# Shaping a minibinder against an OmpA-like domain

The target is a bacterial OmpA-like domain-containing protein.

Target sequence: MAVDANGCPLVEEIRAELVLEGVTFASGKAELKSESFAVLDRVATSLIAWPLVEIEIQGHTDSTGGAEMNRQLSARRAEAVRDYLMLKGVAGHRMTAVGYGEDDPIANNNTREGRAMNRRVALVRMDKTE

Starting binder sequence: SEEQEKQEKLMEAAYKVFLAFKKLVEKAKDNPKLRKKLKKSYEKVAKKFEKQGIPIGPPELLKQ

The two are predicted to dock like this:
């Protein structure tokens, strides 16, 4: 993950999905744990420094449980991230929160490690960069 | 560090306040007088957090 001199994500440099390492929730919950604040503070700082960048905040789950429940949980988790970034001063219209549930895995759901990788919050740039 | 723990607790409190006001504003979406009161209350709380070094922005529905 590209960062500036302060360790803040370089949101201008996002070319593909950026997985937010360190964003955590209690099991089955959408409320951010305070361990998440450090990485989200850095994301907010970067978004403020690059005011034309717009992002989709994507929640993802593993394949455990019901698909509709996972979609709803992931949507609420993405919204929680958007809410925290708004608290830090990022304009809400720059961010769209979307729950993907289990529908976009990046690893094998049949392994513990793959499920852990699939349980993630990711950022994707939505503004056009040609 | 003791200062880091203090700031983390303040941010956690600020986040909880933000979420509480967001829920109240959503419930008051059909009550403009109540939303105006909620905006004033949030501004007072936000001022207290700002004095402690934690500037915070309002929930989306209070920006009007």
């Amino acid at each position: 993950m590209a960062v500036d001199a302060n360790g803040c994500p370089l949101v201008e440099e996002i070319r593909a999905e950026l997985v937010l390492e360190g964003v955590t929730f209690a099991s089955g919950k959408a409320e951010l744990k305070s361990e998440s604040f450090a990485v989200l503070d850095r994301v907010a700082t970067s978004l403020i420094a690059w005011p034309l960048v717009e992002i989709e905040i994507q929640g993802h789950t593993d394949s455990t449980g019901g698909a509709e429940m996972n979609r709803q949980l992931s949507a609420r988790r993405a919204e929680a991230v958007r809410d925290y970034l708004m608290l830090k001063g990022v304009a809400g219209h720059r961010m769209t929160a979307v729950g993907y549930g289990e529908d976009d895995p990046i690893a094998n759901n049949n392994t513990r490690e793959g499920r852990a990788m699939n349980r993630r919050v990711a950022l994707v740039r939505m503004d056009k960069t040609e | 560090s003791e200062e880091q723990e203090k700031q983390e607790k303040l941010m956690e409190a600020a986040y909880k306040v933000f979420l509480a006001f967001k829920k109240l504003v959503e419930k008051a979406k059909d009550n403009p007088k109540l939303r105006k009161k909620l905006k004033k209350s949030y501004e007072k709380v936000a001022k207290k957090f700002e004095k402690q070094g934690i500037p915070i922005g309002p929930p989306e529905l209070l920006k009007q």

All structures and binding effects here are computed rather than measured, and only experiments could confirm them.

## The binder's helices and the target surface around L87

The first mutant combines E8Q, M11F, L19I and K22P in the binder's first helix. E8 has no steady partner, M11 rests against target F37 and Y84, L19 grazes target E31 and D83, and K22 forms salt bridges with target E79 and D83.

These changes are predicted to severely compromise affinity, so the starting design remains the incumbent, the best so far. No reliable binding pose emerges. Proline is a plausible culprit because it disrupts helices and removes the positive charge, but the other changes may contribute.

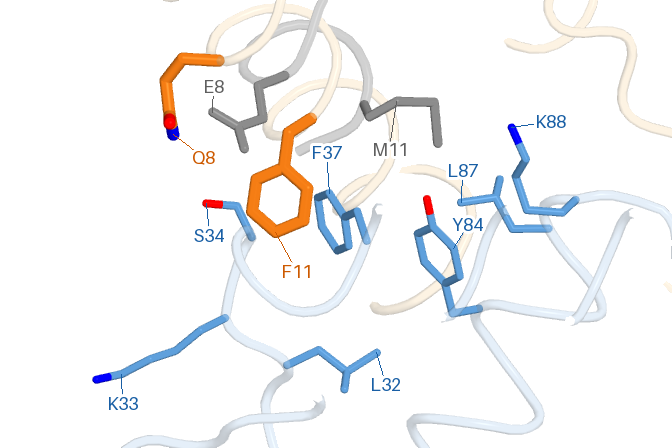
M11F and E8Q, overlaid on the earlier pose near target S34, F37 and Y84, with old side chains gray, new ones orange and target residues blue. Here and below, any dashes link polar atoms that lie close in one sampled model; the text goes by what most predictions agree on, which may be fewer bonds.

Y42K alters the second helix, where the tyrosine just brushes target L87. With Y42K, the modelled complex seems far more loosely bound, and the binder cannot be placed with confidence. So slight a contact does not explain the loss; perhaps the ring supports the binder's own fold.

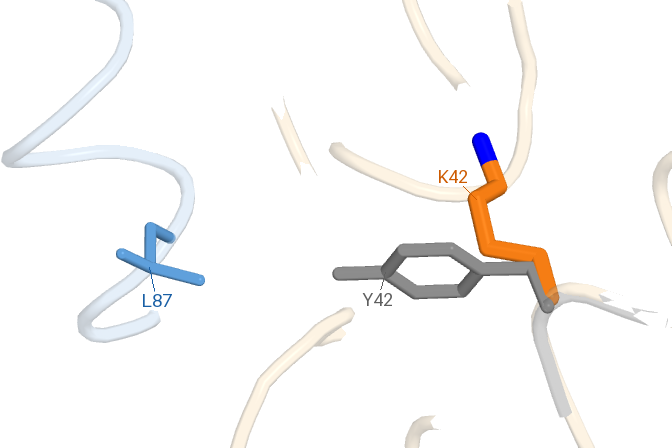
Y42K, overlaid on the earlier pose beside target L87.

The next mutant pairs F18Y with K22D. F18 lies against target D83, M86 and L87, while K22 bridges to target E79 and D83. Calculations indicate that the pair strongly disfavors complex formation, leaving no dependable pose. Aspartate would face two like charges, and tyrosine might bury a hydroxyl without a partner, so either could be responsible.

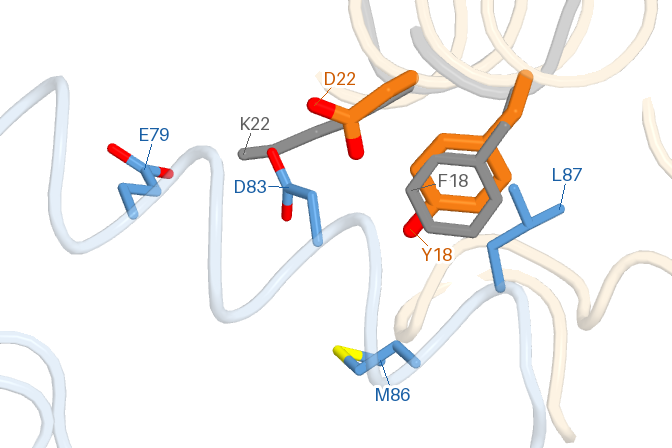
F18Y and K22D, overlaid on the earlier pose near target E79, D83, M86 and L87.

Y15F removes the hydroxyl from a first-helix ring that sits among target L32, F37, Y84 and L87. The change boosts predicted affinity, and this mutant becomes the incumbent. F15 keeps target L32, Y84 and L87 as neighbors and, in this model, trades F37 for D83. A plain ring probably suits this largely hydrophobic patch because it has no hydroxyl to strip of water.

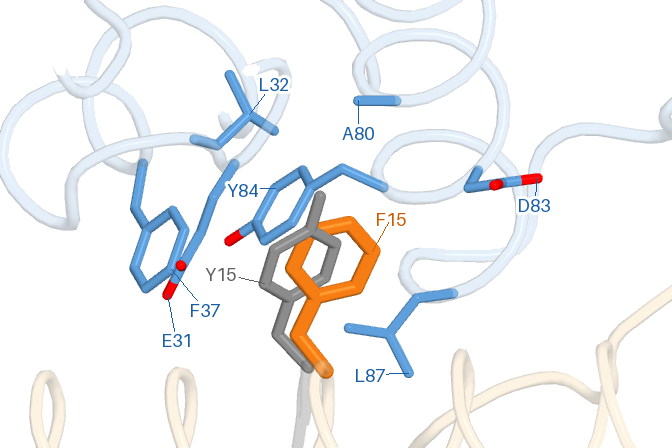
Y15F among target L32, F37, D83, Y84 and L87.

M11Y and E60F come together. M11 now touches target F37, Y84 and L87, and E60, in the binder's loop, pairs with target R82 and leans on M86. With both changes, the computed complex seems much more loosely bound, and its pose is uncertain. Tyrosine may fit poorly where flexible methionine lay, while phenylalanine gives up the loop residue's polar contact.

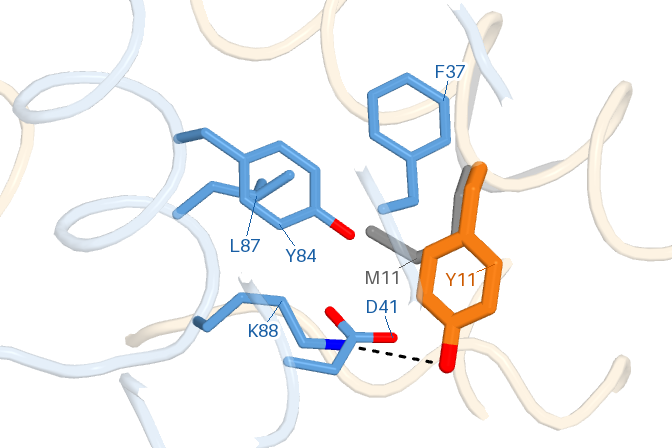
M11Y near target F37, D41, Y84, L87 and K88.

E8D and L19F both fall in the first helix, where E8 skims target S34 and F37 and L19 now rests on target D83. Calculations indicate that they heavily disfavor complex formation, with no trustworthy pose. A rigid ring may crowd target D83, and aspartate is a poorer helix former than glutamate, though neither effect is tested alone.

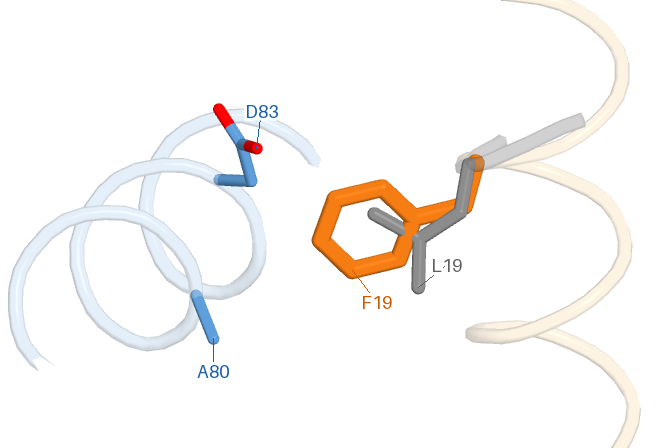
L19F beside target A80 and D83.

K22R exchanges one positive side chain for another at the salt bridges to target E79 and D83. This change sharply compromises predicted affinity, and no convincing pose remains. Charge alone is apparently not enough: arginine's longer reach and broad, flat tip may not fit where lysine's compact amine does.

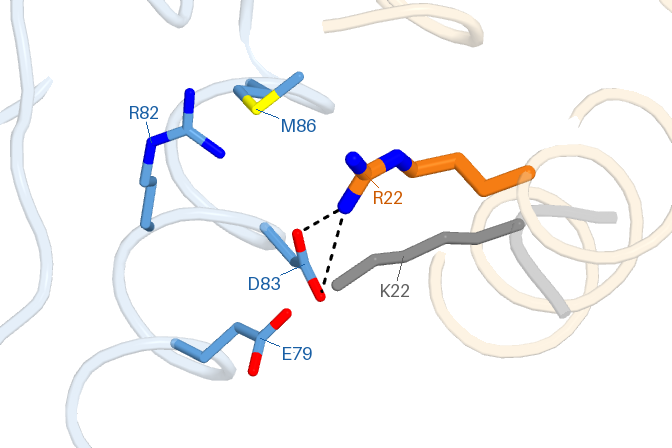
K22R near target E79, R82, D83 and M86.

## The binder's loop and the edges of the interface

Y42N and I56V shrink two binder side chains near target L87, which Y42 touches lightly and loop residue I56 more fully. With these changes, the modelled complex seems far more loosely bound and has no well-defined arrangement. Both remove hydrophobic bulk, which may weaken the cover over target L87 or the packing within the binder.

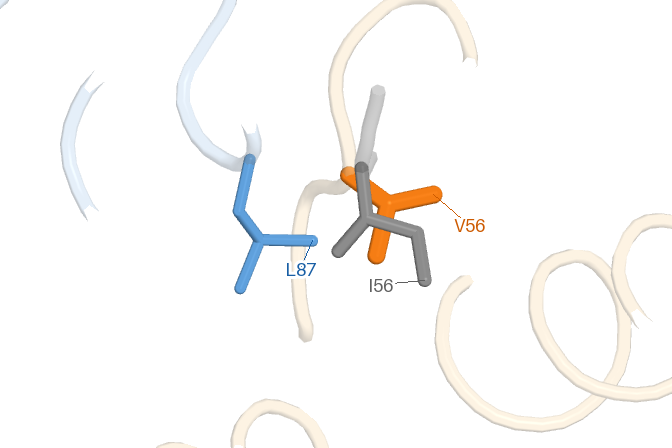
I56V beside target L87.

A14I enlarges a first-helix residue that grazes target L87, and E60K reverses the charge that pairs with target R82 next to M86. Calculations indicate that this mutant strongly disfavors complex formation, and they settle on no pose. Isoleucine may need more room than alanine leaves, and lysine could be repelled by the target's arginine.

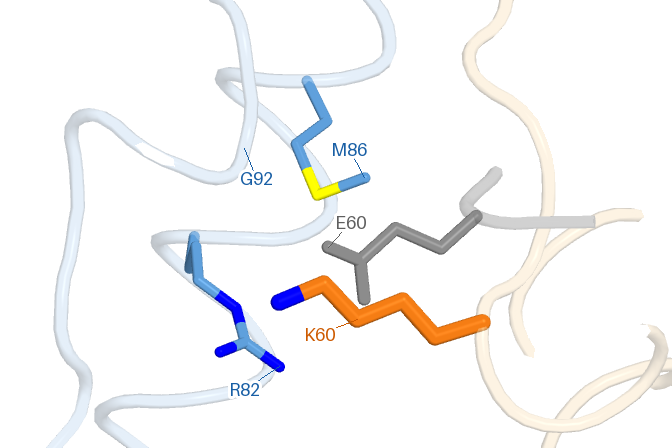
E60K near target R82, M86 and G92.

E8Q returns, now with E60D. E8 makes only glancing contact with target S34 and F37, while E60 meets target R82 and M86. The pair boosts predicted affinity, and both changes join Y15F in the incumbent.

Q8 nestles against target S34 and hydrogen bonds to it, and the shorter D60 keeps both of its predecessor's contacts. The new hydrogen bond is a tempting explanation, but neither change can take sole credit.

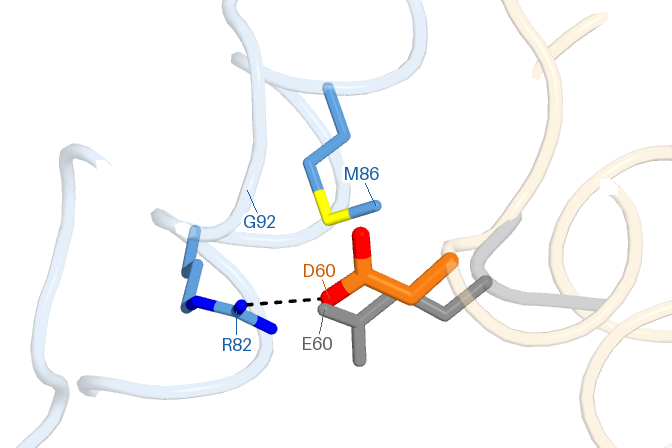
E60D near target R82, M86 and G92.

I56R puts a charged residue in the loop, where isoleucine lies against target L87. With I56R, the computed complex seems much more loosely bound, and the binder finds no reliable placement. Since this change comes alone, it suggests that position 56 needs a nonpolar side chain: the target's leucine offers nothing to offset a buried charge.

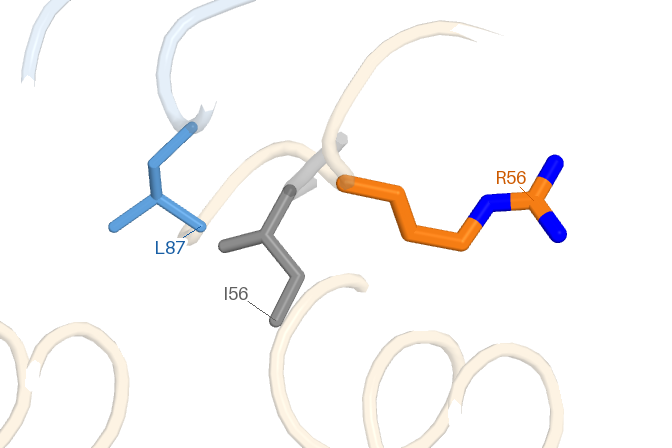
I56R beside target L87.

P59S replaces a loop proline that only brushes target M86. Calculations indicate that it greatly disfavors complex formation. S59 has no lasting target contact, and neighboring D60 loses its salt bridge to target R82. Proline restricts the backbone, so its likely job is to hold the loop in a shape that fits the target.

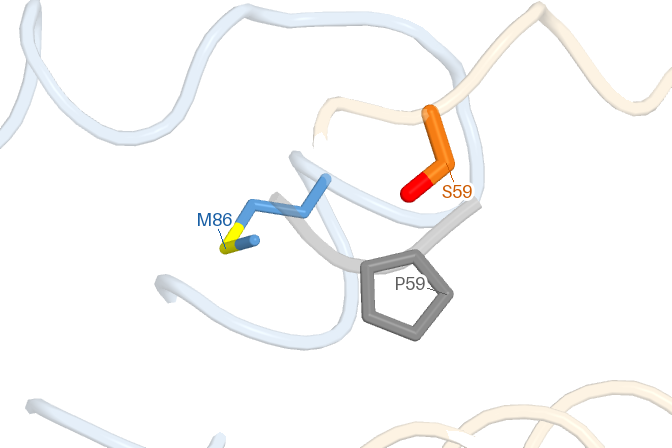
P59S near target M86, with the old binder overlaid on the new pose.

M11N, L34E and G57A span both helices and the loop. M11 contacts target F37, Y84 and L87, binder L34 has no steady target partner, and G57 shares a backbone hydrogen bond with target L87. Together the changes boost predicted affinity, and all three are carried forward.

N11 hydrogen bonds to target K88, A57 preserves the backbone bond, and E34 still makes no steady contact. A small amide may suit the polar rim of the hydrophobic patch, although the other changes could help through the binder's own structure.

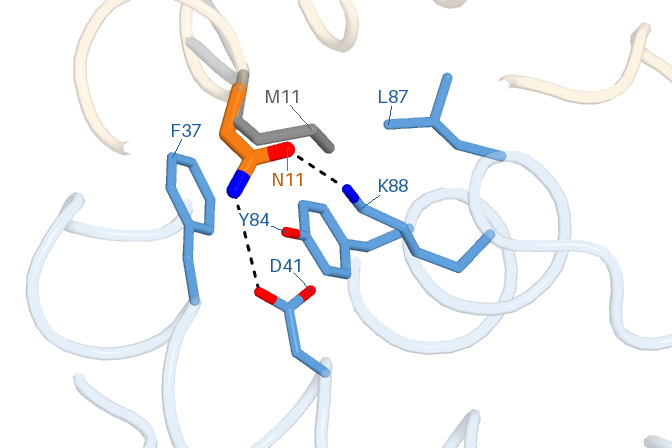
M11N near target F37, D41, Y84, L87 and K88.

## The first helix opposite target S34 and F37

Q8N, F15Y and L19Y all lie along the first helix. Q8 hydrogen bonds to target S34, F15 now touches target L32, F37, D83, Y84 and L87, and L19 leans on target D83. With these changes, the modelled complex seems more loosely bound, so the incumbent stands.

N8 touches target S34 without the hydrogen bond, and Y19 hardly reaches target D83. Y15 bonds to the backbone of target A80 but loses F37 and L87. Binder E12 also leaves target S34 and sits near the like charge of target E31. The new bond apparently cannot repay these losses.

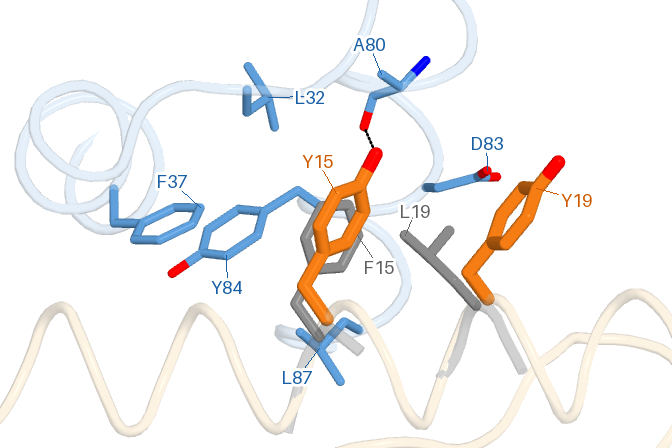
F15Y and L19Y among target L32, F37, A80, D83, Y84 and L87.

Another mutant carries E12Y, F15W and P55S. E12 hydrogen bonds to target S34 and rests on F37, F15 occupies its hydrophobic patch, and loop residue P55 skims target L87. Calculations indicate that the set strongly disfavors complex formation.

Y12 bonds to target E31 and keeps F37, W15 retains all of the old ring's partners and adds target A80, and S55 still skims target L87. Binder Q8 loses its bond to target S34. These contacts do not readily explain so large a drop; the bigger rings may strain the fit, or serine may loosen the loop.

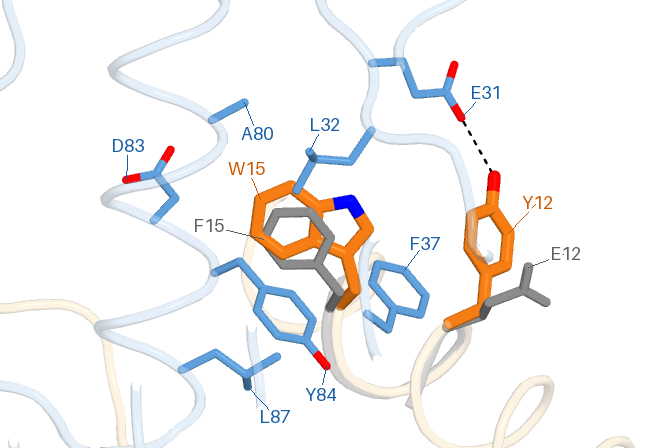
F15W and E12Y among target E31, L32, F37, A80, Y84 and L87.

E5K, Q7K, E12M and D60E are tried together. E5 and Q7, early in the first helix, have no steady target contacts. E12 engages target S34 and F37, and D60 engages target R82 and M86. The changes boost predicted affinity, and all four enter the incumbent.

K5 stays free, K7 grazes target D41, and M12 lies against target S34 and F37. E60 keeps target M86 and bonds to the backbone of target G92. The gain comes despite losing the salt bridge to target R82 and the hydrogen bonds from binder positions 8 and 12 to target S34. Methionine may better suit the neighboring ring, and a less negative helix may better suit the target's nearby acids.

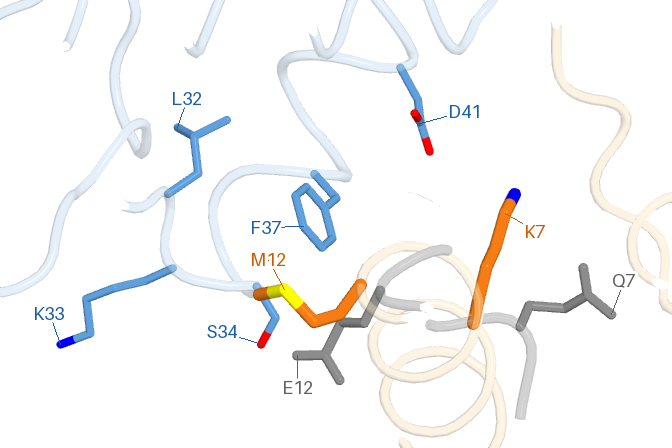
E12M and Q7K near target L32, K33, S34, F37 and D41.

K7M, F15A, A57G and E60S alter both helix and loop. K7 grazes target D41, F15 fills the patch between target L32 and L87, A57 bonds to the backbone of target L87, and E60 meets target M86 and G92. With these changes, the computed complex seems far more loosely bound.

The binder adopts a different pose, in which A15 touches target M86 and L87 while M7, G57 and S60 hold no steady contacts. Losing the ring plausibly removes an anchor, though the loop changes may also matter.

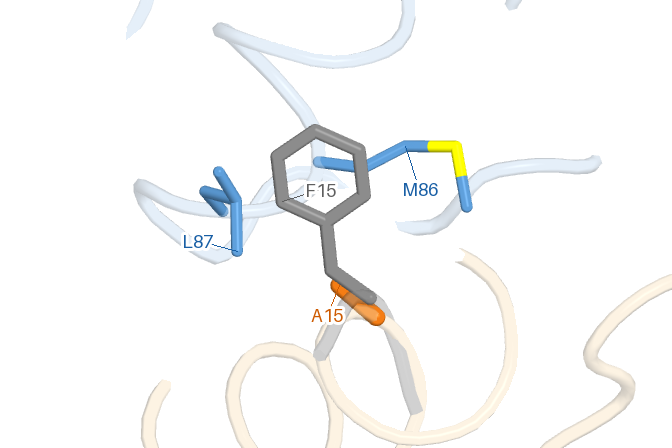
F15A near target M86 and L87, with the old binder overlaid on the new pose.

## The interface as a whole

The best design carries E5K, Q7K, E8Q, M11N, E12M, Y15F, L34E and G57A, with position 60 back at glutamate. It is predicted to bind far better than the start, and its interface is modelled with confidence.

Final binder sequence: SEEQKKKQKLNMAAFKVFLAFKKLVEKAKDNPKERKKLKKSYEKVAKKFEKQGIPIAPPELLKQ

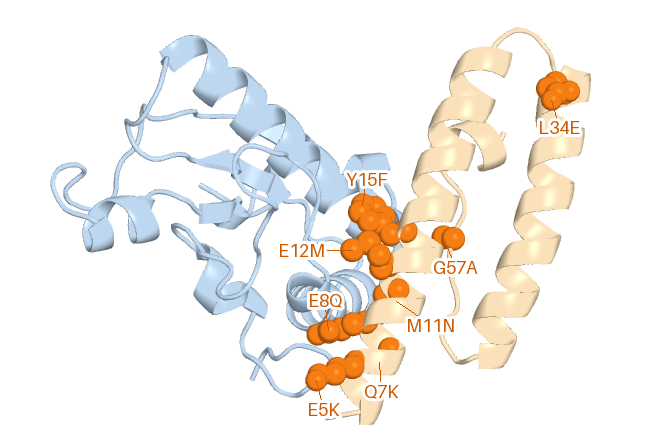
The final complex, with the target pale blue, the binder pale orange and side chains that differ from the start as orange spheres.

The predictions favor a hydrophobic center, with binder A14, F15, F18 and I56 gathered around target L87 and A57 bonded to its backbone. Phenylalanine over tyrosine at position 15 is the only gain traced to a single change. Beside this center, they favor L19 against target D83 and lysine at position 22 to bridge target E79 and D83.

At the rim, where the evidence comes from combined changes, they favor Q8 against target S34, M12 against target S34 and F37, and a small amide at position 11, which in the final model hydrogen bonds to target D41, Y84 and K88. The loop fares best with P59 and an acidic residue at position 60.

The clearest changes to avoid, each predicted to be very costly alone, are K22R, Y42K, I56R and P59S. Aromatic rings at binder positions 11, 12, 19 and 60 appear only in losing combinations, as do tryptophan and alanine at position 15, so the predictions discourage them with less certainty.